The binder covered a patch of a DUF2795 domain-containing protein from unclassified Halobacteriales, where helices bearing acidic side chains and a tyrosine met loops of hydrophobic, aromatic and basic residues.

Target sequence: MRINDTYDAFEQTYSYPVDRETVIETMGDRTVESPHGTNETIAEILTRAETETYETSRDLCDVFAGHLSDQYIGRKFYDDRGDNVGTTPNTRT

Starting antibody Fv: VH: EVQLVQSGAEVKKPGSSVKVSCKASGYNFRRAVDSWVRQAPGQGLEWMGVIFHMLDITNYAQKFQGRVTITADESTSTAYMELSSLRSEDTAVYYCARGLLDSSAALHYWGQGTLVTVSS VL: NFMLTQPHSVSESPGKTVTISCTRSSGSITDGYVQWYQQRPGSAPTTVIYENNKRPSGVPDRFSGSIDSSSNSASLTISGLKTEDEADYYCQSLDDSSASLVFGGGTKLTVL

Predicted structure:
């Protein structure tokens, strides 16, 4: 499934709050398309995060987007360790 | 339906800045990926940069790095592109164009364009 | 970084078929999806092909896209040419390494 379809599924499938185990049980084995055809599952993405409960669909979508690997568009420039890159790798000019 | 409506045409002097707005409707703003593309008279399309609204990340073409700033205001569903240190070569039509945070990088919707004329 | 090279212009008669090429300079054309945009004079671009060969709703099926790995190129094919197809056409792909969009130089289609 595409990233945008994944967001639709998160918004339409659950009543919130929802826990990670419920999301993994219901759709964790679904693959998310990447530009290089090396796809990751929803379970692989969500289990990188320490967050285990999602208060809203926005919270789940944010945790998901923030833990995409660098195979996905935009993620190559994101650092979830507290750095806000916001731009290309050469933004320090 | 998705609509992108841009601010009106501007005439600027060399050395000044321009800020073009792009107001979006008909689609979830946070899921959008907005590019800015310009076209000088009689020339092709030139990509300037992008904002990934969900991630709050910007990326700029090397040619424009240091002169372009792309921002957004989710509360008004509006993206902005500011180009500084304007020169006559920056005379162009400036487009906002919208894609999705997915693997295709297609620009599905285009604004009407904003003519920026830089002259002394 | 790569470039997408298109012929500067092509022309063909109404009712005939034209093919516009888009050749990638380095890396593989298959490394990302190719889009095609139509731009009529004085208008914003519109999408006629996305994801190599898909048509948006409202685009006639006489517009088609294809990929040729052996020539490292994409092609836009327009069959049954109409005078309304006279426009500039741009191919576009993503440079994934820099998250940058790359446009071809554009092709002016004249329908004589």

Numbering ran sequentially along each chain, without an antibody scheme. All structures and outcomes here were computed from models of the interface, and none was measured.

At the start, heavy-chain R30 and R31 in CDR-H1 paired with the target's helical acids. CDR-H2 stretched from target Y7 to Y78, CDR-H3 touched target Y7 and P35, and CDR-L3 met target I73, K76 and F77. Each round mutated the working design, meaning the best one so far.

Round 1 tried heavy-chain F52K/L100W. With these mutations, binding was predicted to be severely compromised. Heavy-chain F52 had rested on target I73 and G74, while heavy-chain L100 had only grazed target N4. The variant could not be placed reliably. A charge against a nonpolar patch, or the bulk of tryptophan, may have been responsible.

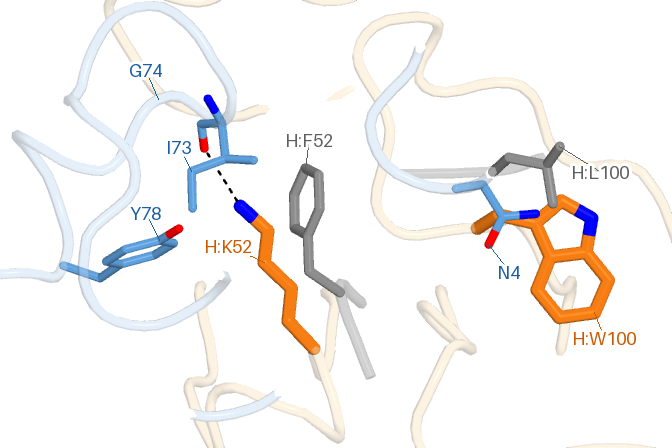
Heavy-chain F52K/L100W, with old side chains in gray, new ones in orange, and target N4, I73, G74 and Y78 in blue. Dashes in these pictures mark polar contacts in a single prediction; only those that persist from model to model count as bonds in the text.

Swapped into the working design in round 2, heavy-chain R31L/L55F impaired predicted binding. Heavy-chain R31 had lain against target Y7 and formed salt bridges with D8 and E11, and heavy-chain L55 had covered target A65. No dependable pose emerged, but leucine could not have replaced arginine's charge pairing.

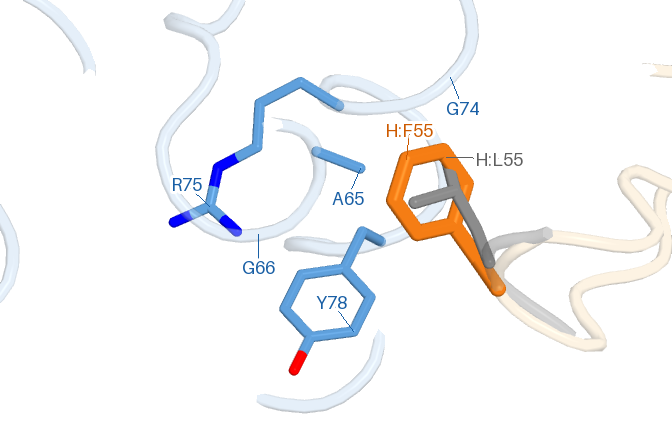
Heavy-chain L55F near target A65, G66, G74, R75 and Y78.

In round 3, the heavy-chain A105R/light-chain E51Y variant was a weaker predicted binder than the working design. It put a long cation where alanine had brushed target I73, and removed the CDR-L2 acid that paired with target R2. Its placement was uncertain, and either change could have hurt.

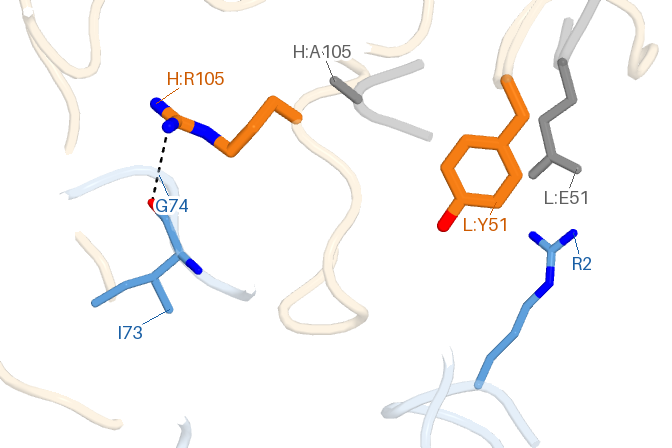
Heavy-chain A105R and light-chain E51Y with target R2, I73 and G74.

Round 4, heavy-chain R31S/F52M: a much worse binder by prediction. The new contacts were unresolved. Serine lacked the reach and charge to bridge target D8 and E11, and methionine, although hydrophobic, offered target I73 and G74 no flat ring. Both losses plausibly mattered.

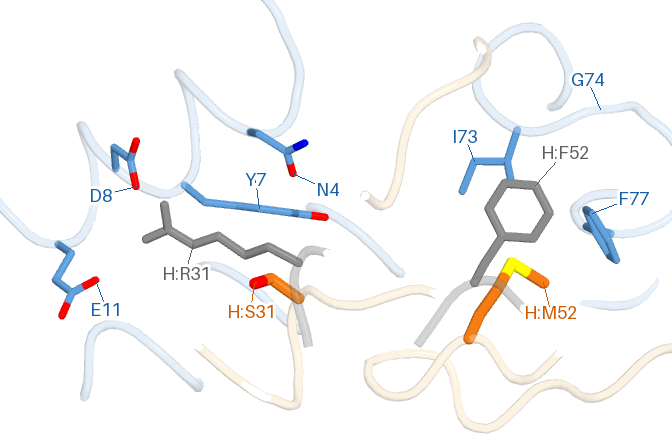
Heavy-chain R31S/F52M with target Y7, D8, E11, I73 and G74.

Round 5 brought heavy-chain H53P/M54I and light-chain D96E, which were expected to compromise binding. Heavy-chain H53 had held no lasting contact, heavy-chain M54 had leaned on target Y7, and light-chain D96 had paired with target K76. Without a trustworthy pose, a proline-distorted CDR-H2 and a poorly fitting branched side chain remained only possibilities.

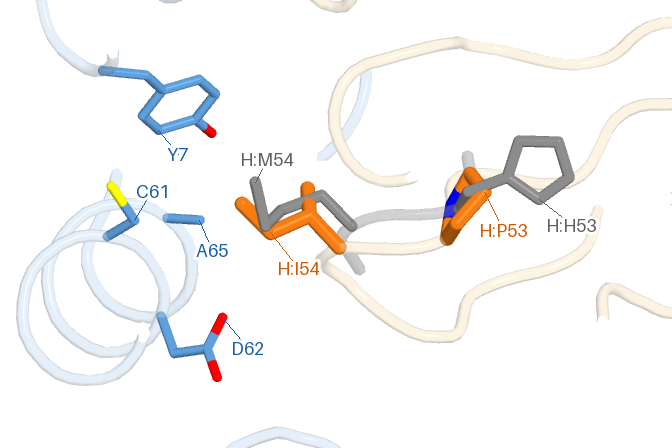
Heavy-chain H53P/M54I beside target Y7, C61, D62 and A65.

Introduced in round 6, heavy-chain M54L/light-chain D96I weakened modelled binding. Leucine changed the shape presented to target Y7, and isoleucine removed the charge that had engaged target K76. The model settled on no clear arrangement, leaving the two effects unseparated.

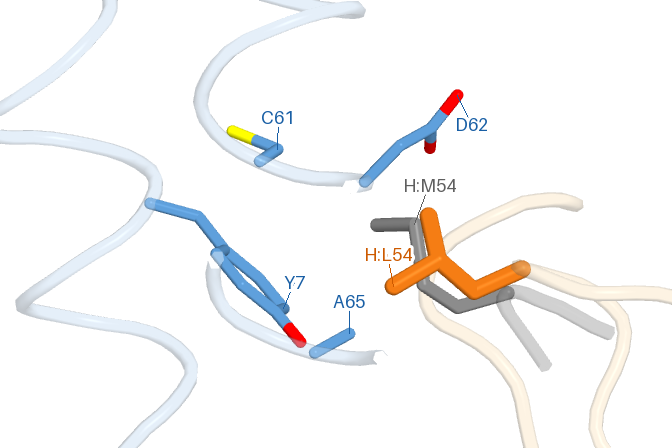
Heavy-chain M54L beside target Y7, C61, D62 and A65.

The round 7 variant, heavy-chain S103P/light-chain D96I, was predicted to bind about as well as the working design and was not kept. In a shifted pose, the proline retained target P35 and also reached R2, E33 and S34, while the isoleucine left target K76 for H36 and Q71. The salt bridge to target K76 thus looked replaceable, though the proline may have compensated for it.

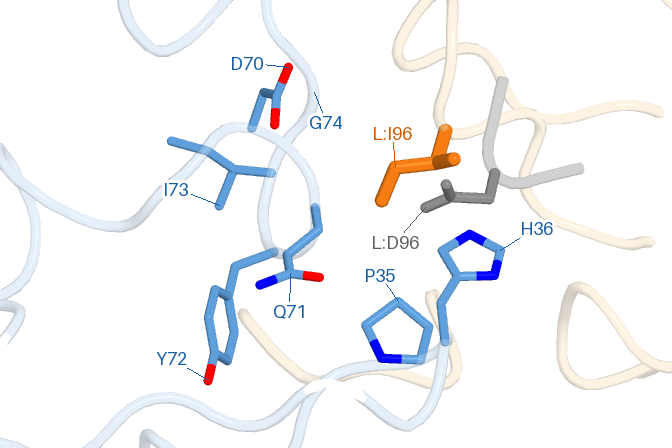
Light-chain D96I with target P35, H36, Q71 and I73.

Round 8, heavy-chain L101Q/light-chain E51S: a worse predicted binder. A polar amide replaced the CDR-H3 leucine lying on target Y7, and the acid facing target R2 was again removed. No reliable structure showed which mattered, although both substitutions of light-chain E51 had now appeared in losing variants.

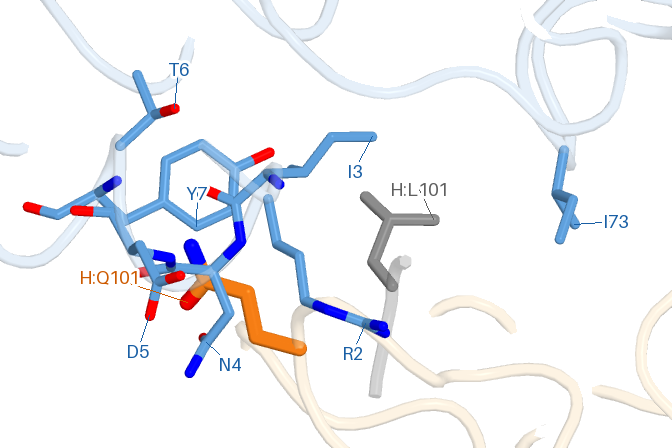
Heavy-chain L101Q, laid onto the earlier design's pose, with target R2, I3, N4, Y7 and I73.

Round 9 made heavy-chain L101M/S104G, and predicted binding was essentially untouched. The pose moved, and methionine exchanged leucine's packing on target Y7 for glancing contact with I3, Y7, A65, L68 and I73. Heavy-chain position 104 had no persistent partner before or after. A different hydrophobic side chain seemed tolerable here, but the starting sequence remained the working design.

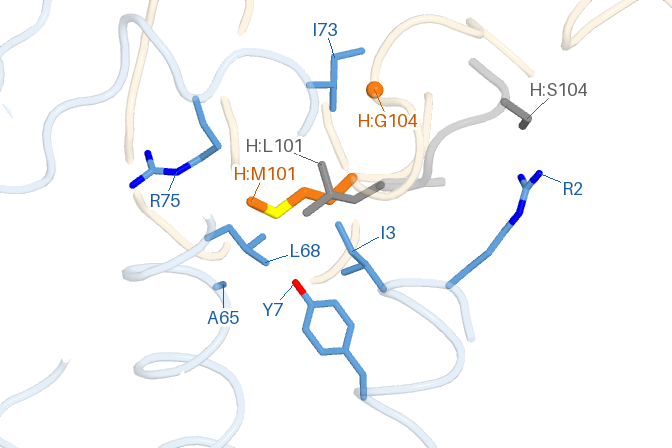
Heavy-chain L101M/S104G with target I3, Y7, A65, L68 and I73.

Swapped in during round 10, heavy-chain M54Q/A105D boosted predicted binding, and both mutations were carried forward. Glutamine still lay against target Y7 but added hydrogen bonds to Y7, D62 and the backbone of C61. The aspartate, like alanine before it, only skimmed target I73. As the pose shifted, heavy-chain R31 gained a hydrogen bond to target N4, and heavy-chain D102 a backbone hydrogen bond to target R2. Glutamine looked the likelier contributor, offering roughly methionine's length with an amide suited to polar neighbours, but it was not tested alone.

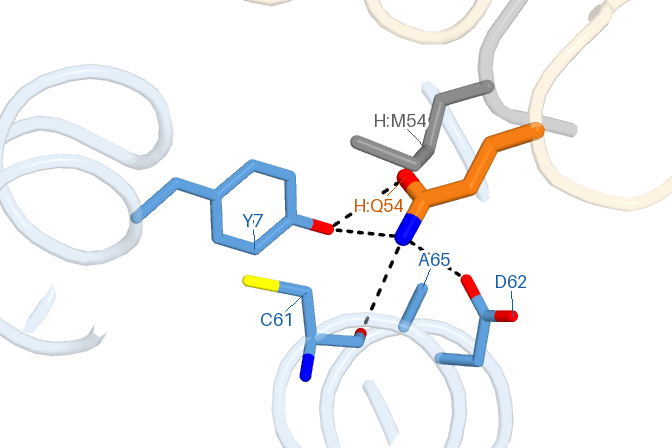
Heavy-chain M54Q among target Y7, C61, D62 and A65.

Set against this new working design, the round 11 variant, heavy-chain Q54I/light-chain D96E, was a weaker binder in the model. Isoleucine touched target A65 and lost all of glutamine's hydrogen bonds. Glutamate stayed against target K76 but no longer formed a salt bridge in the altered pose. This supported a role for the amide, and showed that keeping a charge need not keep its pairing.

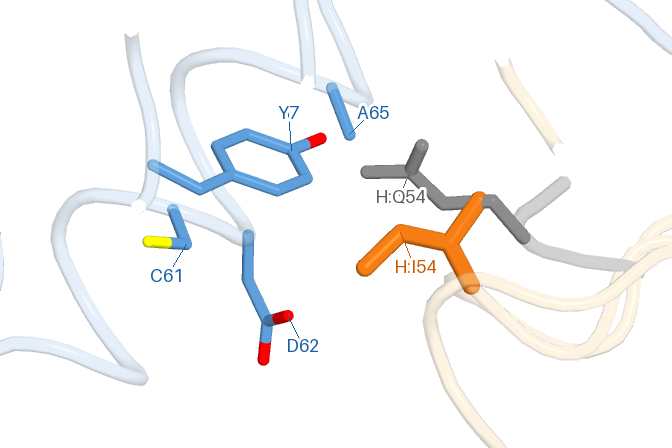
Heavy-chain Q54I among target Y7, C61, D62 and A65.

Round 12, heavy-chain Q54Y/I57W: a far worse binder as computed. The glutamine had been hydrogen-bonded to the target helices, and the isoleucine had sat on target F77 and Y78. The variant found no convincing pose, perhaps because large aromatic rings crowded CDR-H2 against the target.

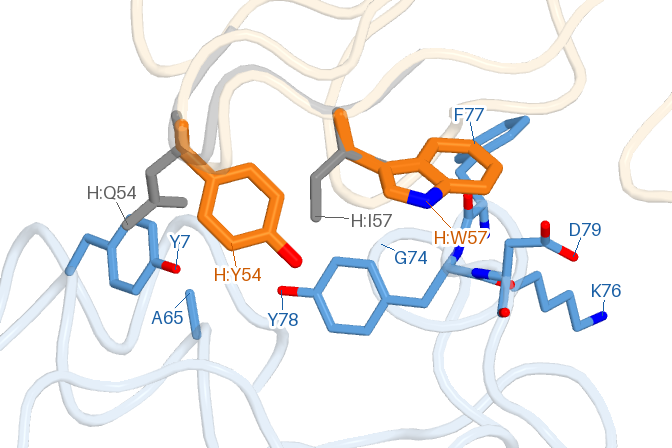
Heavy-chain Q54Y/I57W, laid onto the earlier design's pose, with target Y7, A65, F77 and Y78.

Round 13 combined light-chain T30G/D96L/A99G. Binding was predicted to improve, and all three joined the working design. Leucine gave up the salt bridge to target K76 and settled on H36 and G74. Light-chain G30 lost threonine's faint touch on target H36, and light-chain G99 traded packing on target F77 for slight contact with R75 and K76. The binder repositioned, bringing heavy-chain F52 onto target I73 and F77 and letting heavy-chain D105 hydrogen-bond to target H36. Smaller light-chain residues may therefore have helped the heavy chain seat itself.

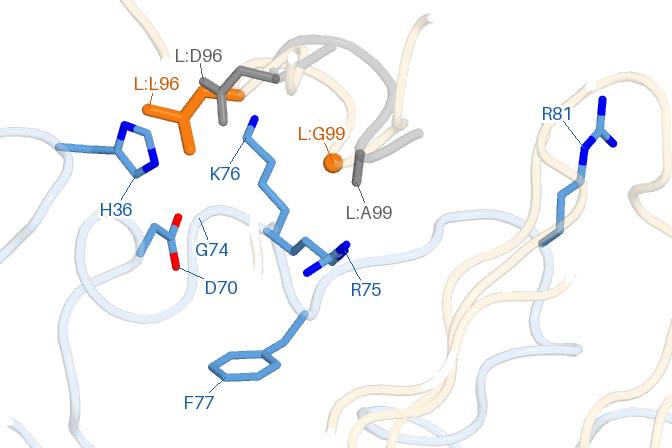
Light-chain D96L/A99G with target H36, G74, R75, K76 and F77.

Placed in the working design in round 14, heavy-chain R31L with light-chain K54Q/L96S sharply impaired predicted binding. Light-chain K54 had sat near the like charge of target R2. Any relief from neutralizing it was apparently outweighed by removing the arginine serving target D8 and E11, the leucine on target H36 and G74, or both. The new geometry was too uncertain to read.

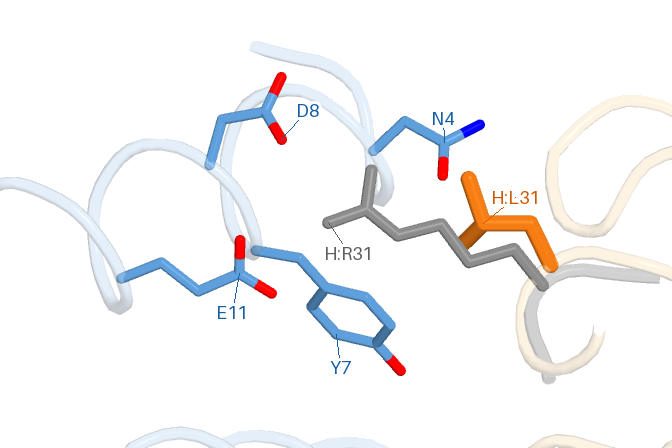
Heavy-chain R31L, laid onto the earlier design's pose, with target N4, Y7, D8 and E11.

The round 15 variant, heavy-chain S35R/light-chain G99L, was a weaker predicted binder. Serine had grazed target R75, whereas arginine found no stable partner. Leucine gained packing on target G74 and R75, and the pose shifted. The added bulk may have displaced the binder, or the new cation may have been unwelcome near target R75.

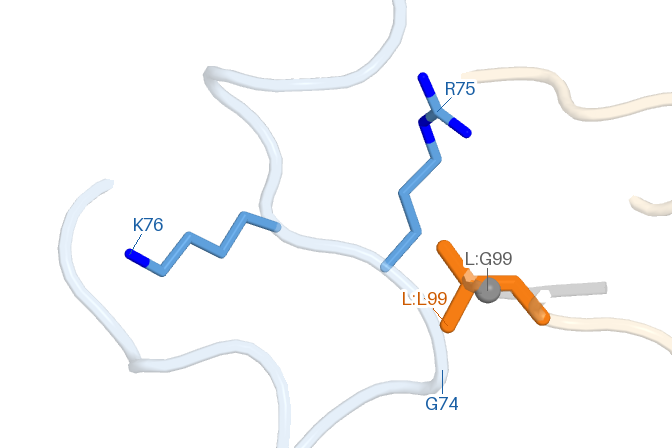
Light-chain G99L beside target G74, R75 and K76.

Round 16, heavy-chain H53N/D56S: a better predicted binder, adopted as the working design. Neither CDR-H2 position held a steady contact before or after. Elsewhere, heavy-chain F52 gained target A65, heavy-chain F52 and I57 left target F77, and light-chain K54 no longer sat close to target R2. An indirect effect on the loop was possible, but the contacts did not clearly explain the gain.

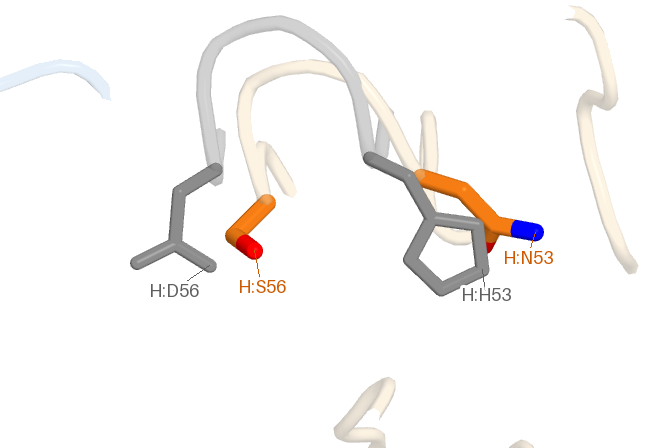
Heavy-chain H53N/D56S, with no target residue near enough to be drawn.

Round 17 joined heavy-chain R31S/D105G to light-chain L96I, and binding was expected to be badly compromised. Serine kept the hydrogen bond to target N4 and the packing on Y7, but the salt bridges to D8 and E11 vanished. Glycine lost aspartate's hydrogen bond to target H36, while isoleucine stayed on that histidine. The lost polar interactions were the likeliest cause, although the pose also moved and rearranged other packing.

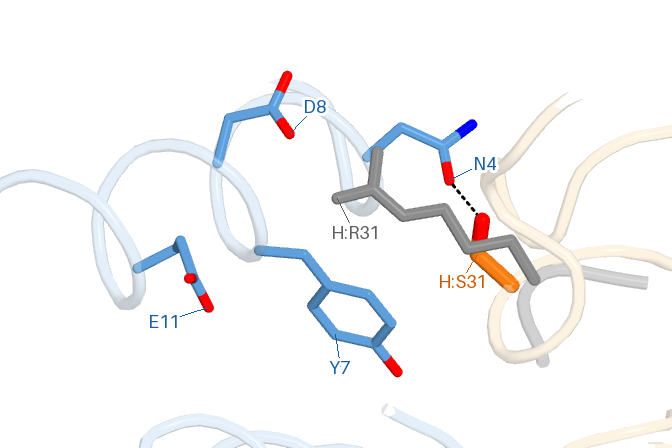
Heavy-chain R31S facing target N4, Y7, D8 and E11.

Swapped in for round 18, heavy-chain F52N/light-chain G99W reduced modelled binding. Asparagine made no lasting contact where phenylalanine had covered target A65 and I73. Tryptophan reached target I73 and G74, but in the shifted pose heavy-chain S104 lost its hydrogen bond to the target I73 backbone. A ring supplied by the light chain apparently did not substitute for the one in CDR-H2.

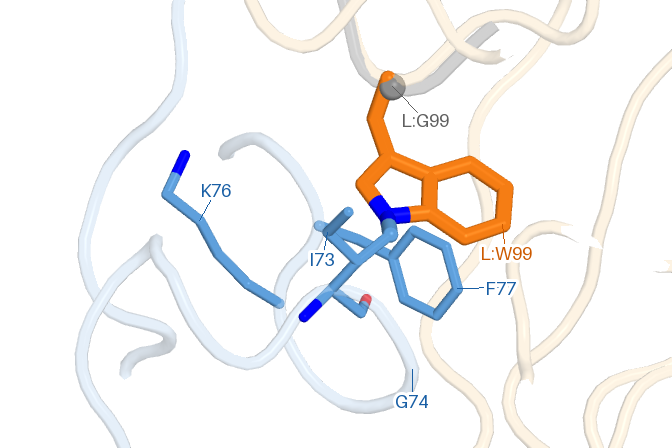
Light-chain G99W beside target I73, G74, K76 and F77.

The best design overall came from round 16 and was predicted to bind far better than the start. It carried heavy-chain H53N/M54Q/D56S/A105D and light-chain T30G/D96L/A99G.

Final sequence: VH: EVQLVQSGAEVKKPGSSVKVSCKASGYNFRRAVDSWVRQAPGQGLEWMGVIFNQLSITNYAQKFQGRVTITADESTSTAYMELSSLRSEDTAVYYCARGLLDSSDALHYWGQGTLVTVSS VL: NFMLTQPHSVSESPGKTVTISCTRSSGSIGDGYVQWYQQRPGSAPTTVIYENNKRPSGVPDRFSGSIDSSSNSASLTISGLKTEDEADYYCQSLDLSSGSLVFGGGTKLTVL

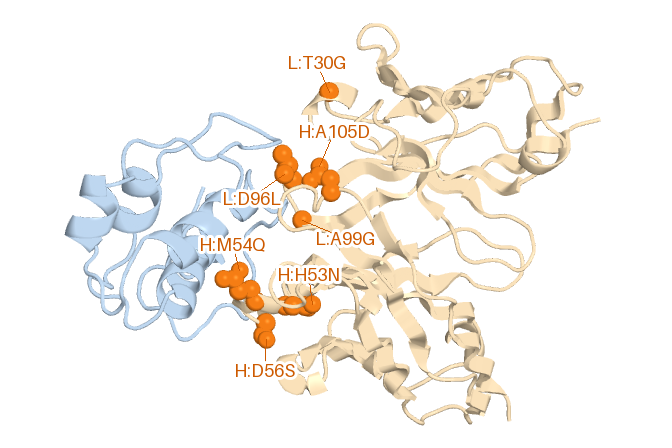
The whole final complex, with the target in pale blue, the binder in pale orange, and side chains that differ from the start as orange spheres.

Because mutations always came in groups, the preferences at single positions remained inferences. Against the target helices, the predictions favored charge pairing and hydrogen bonds. That meant arginine at heavy-chain 31 for target D8 and E11, and glutamine at heavy-chain 54 for target Y7, C61 and D62. Every variant that replaced either fared worse. Heavy-chain R30 and E74 added salt bridges to target D62 and R58, and heavy-chain D102 hydrogen-bonded to target I3 and N4, though these positions were never varied.

Between the helices and loops, the predictions favored phenylalanine at heavy-chain 52 over target A65 and I73, and a hydrophobic side chain at heavy-chain 101 near target Y7. Around target H36, they favored aspartate at heavy-chain 105 with leucine at light-chain 96, accompanied by glycine at light-chain 30 and 99. Asparagine and serine were preferred together at heavy-chain 53 and 56, without direct contact.

The changes to avoid, by these predictions, were removing the charge at heavy-chain 31 or the ring at heavy-chain 52, putting branched or aromatic side chains at heavy-chain 54, and adding bulk at light-chain 99, even where that bulk made new contacts.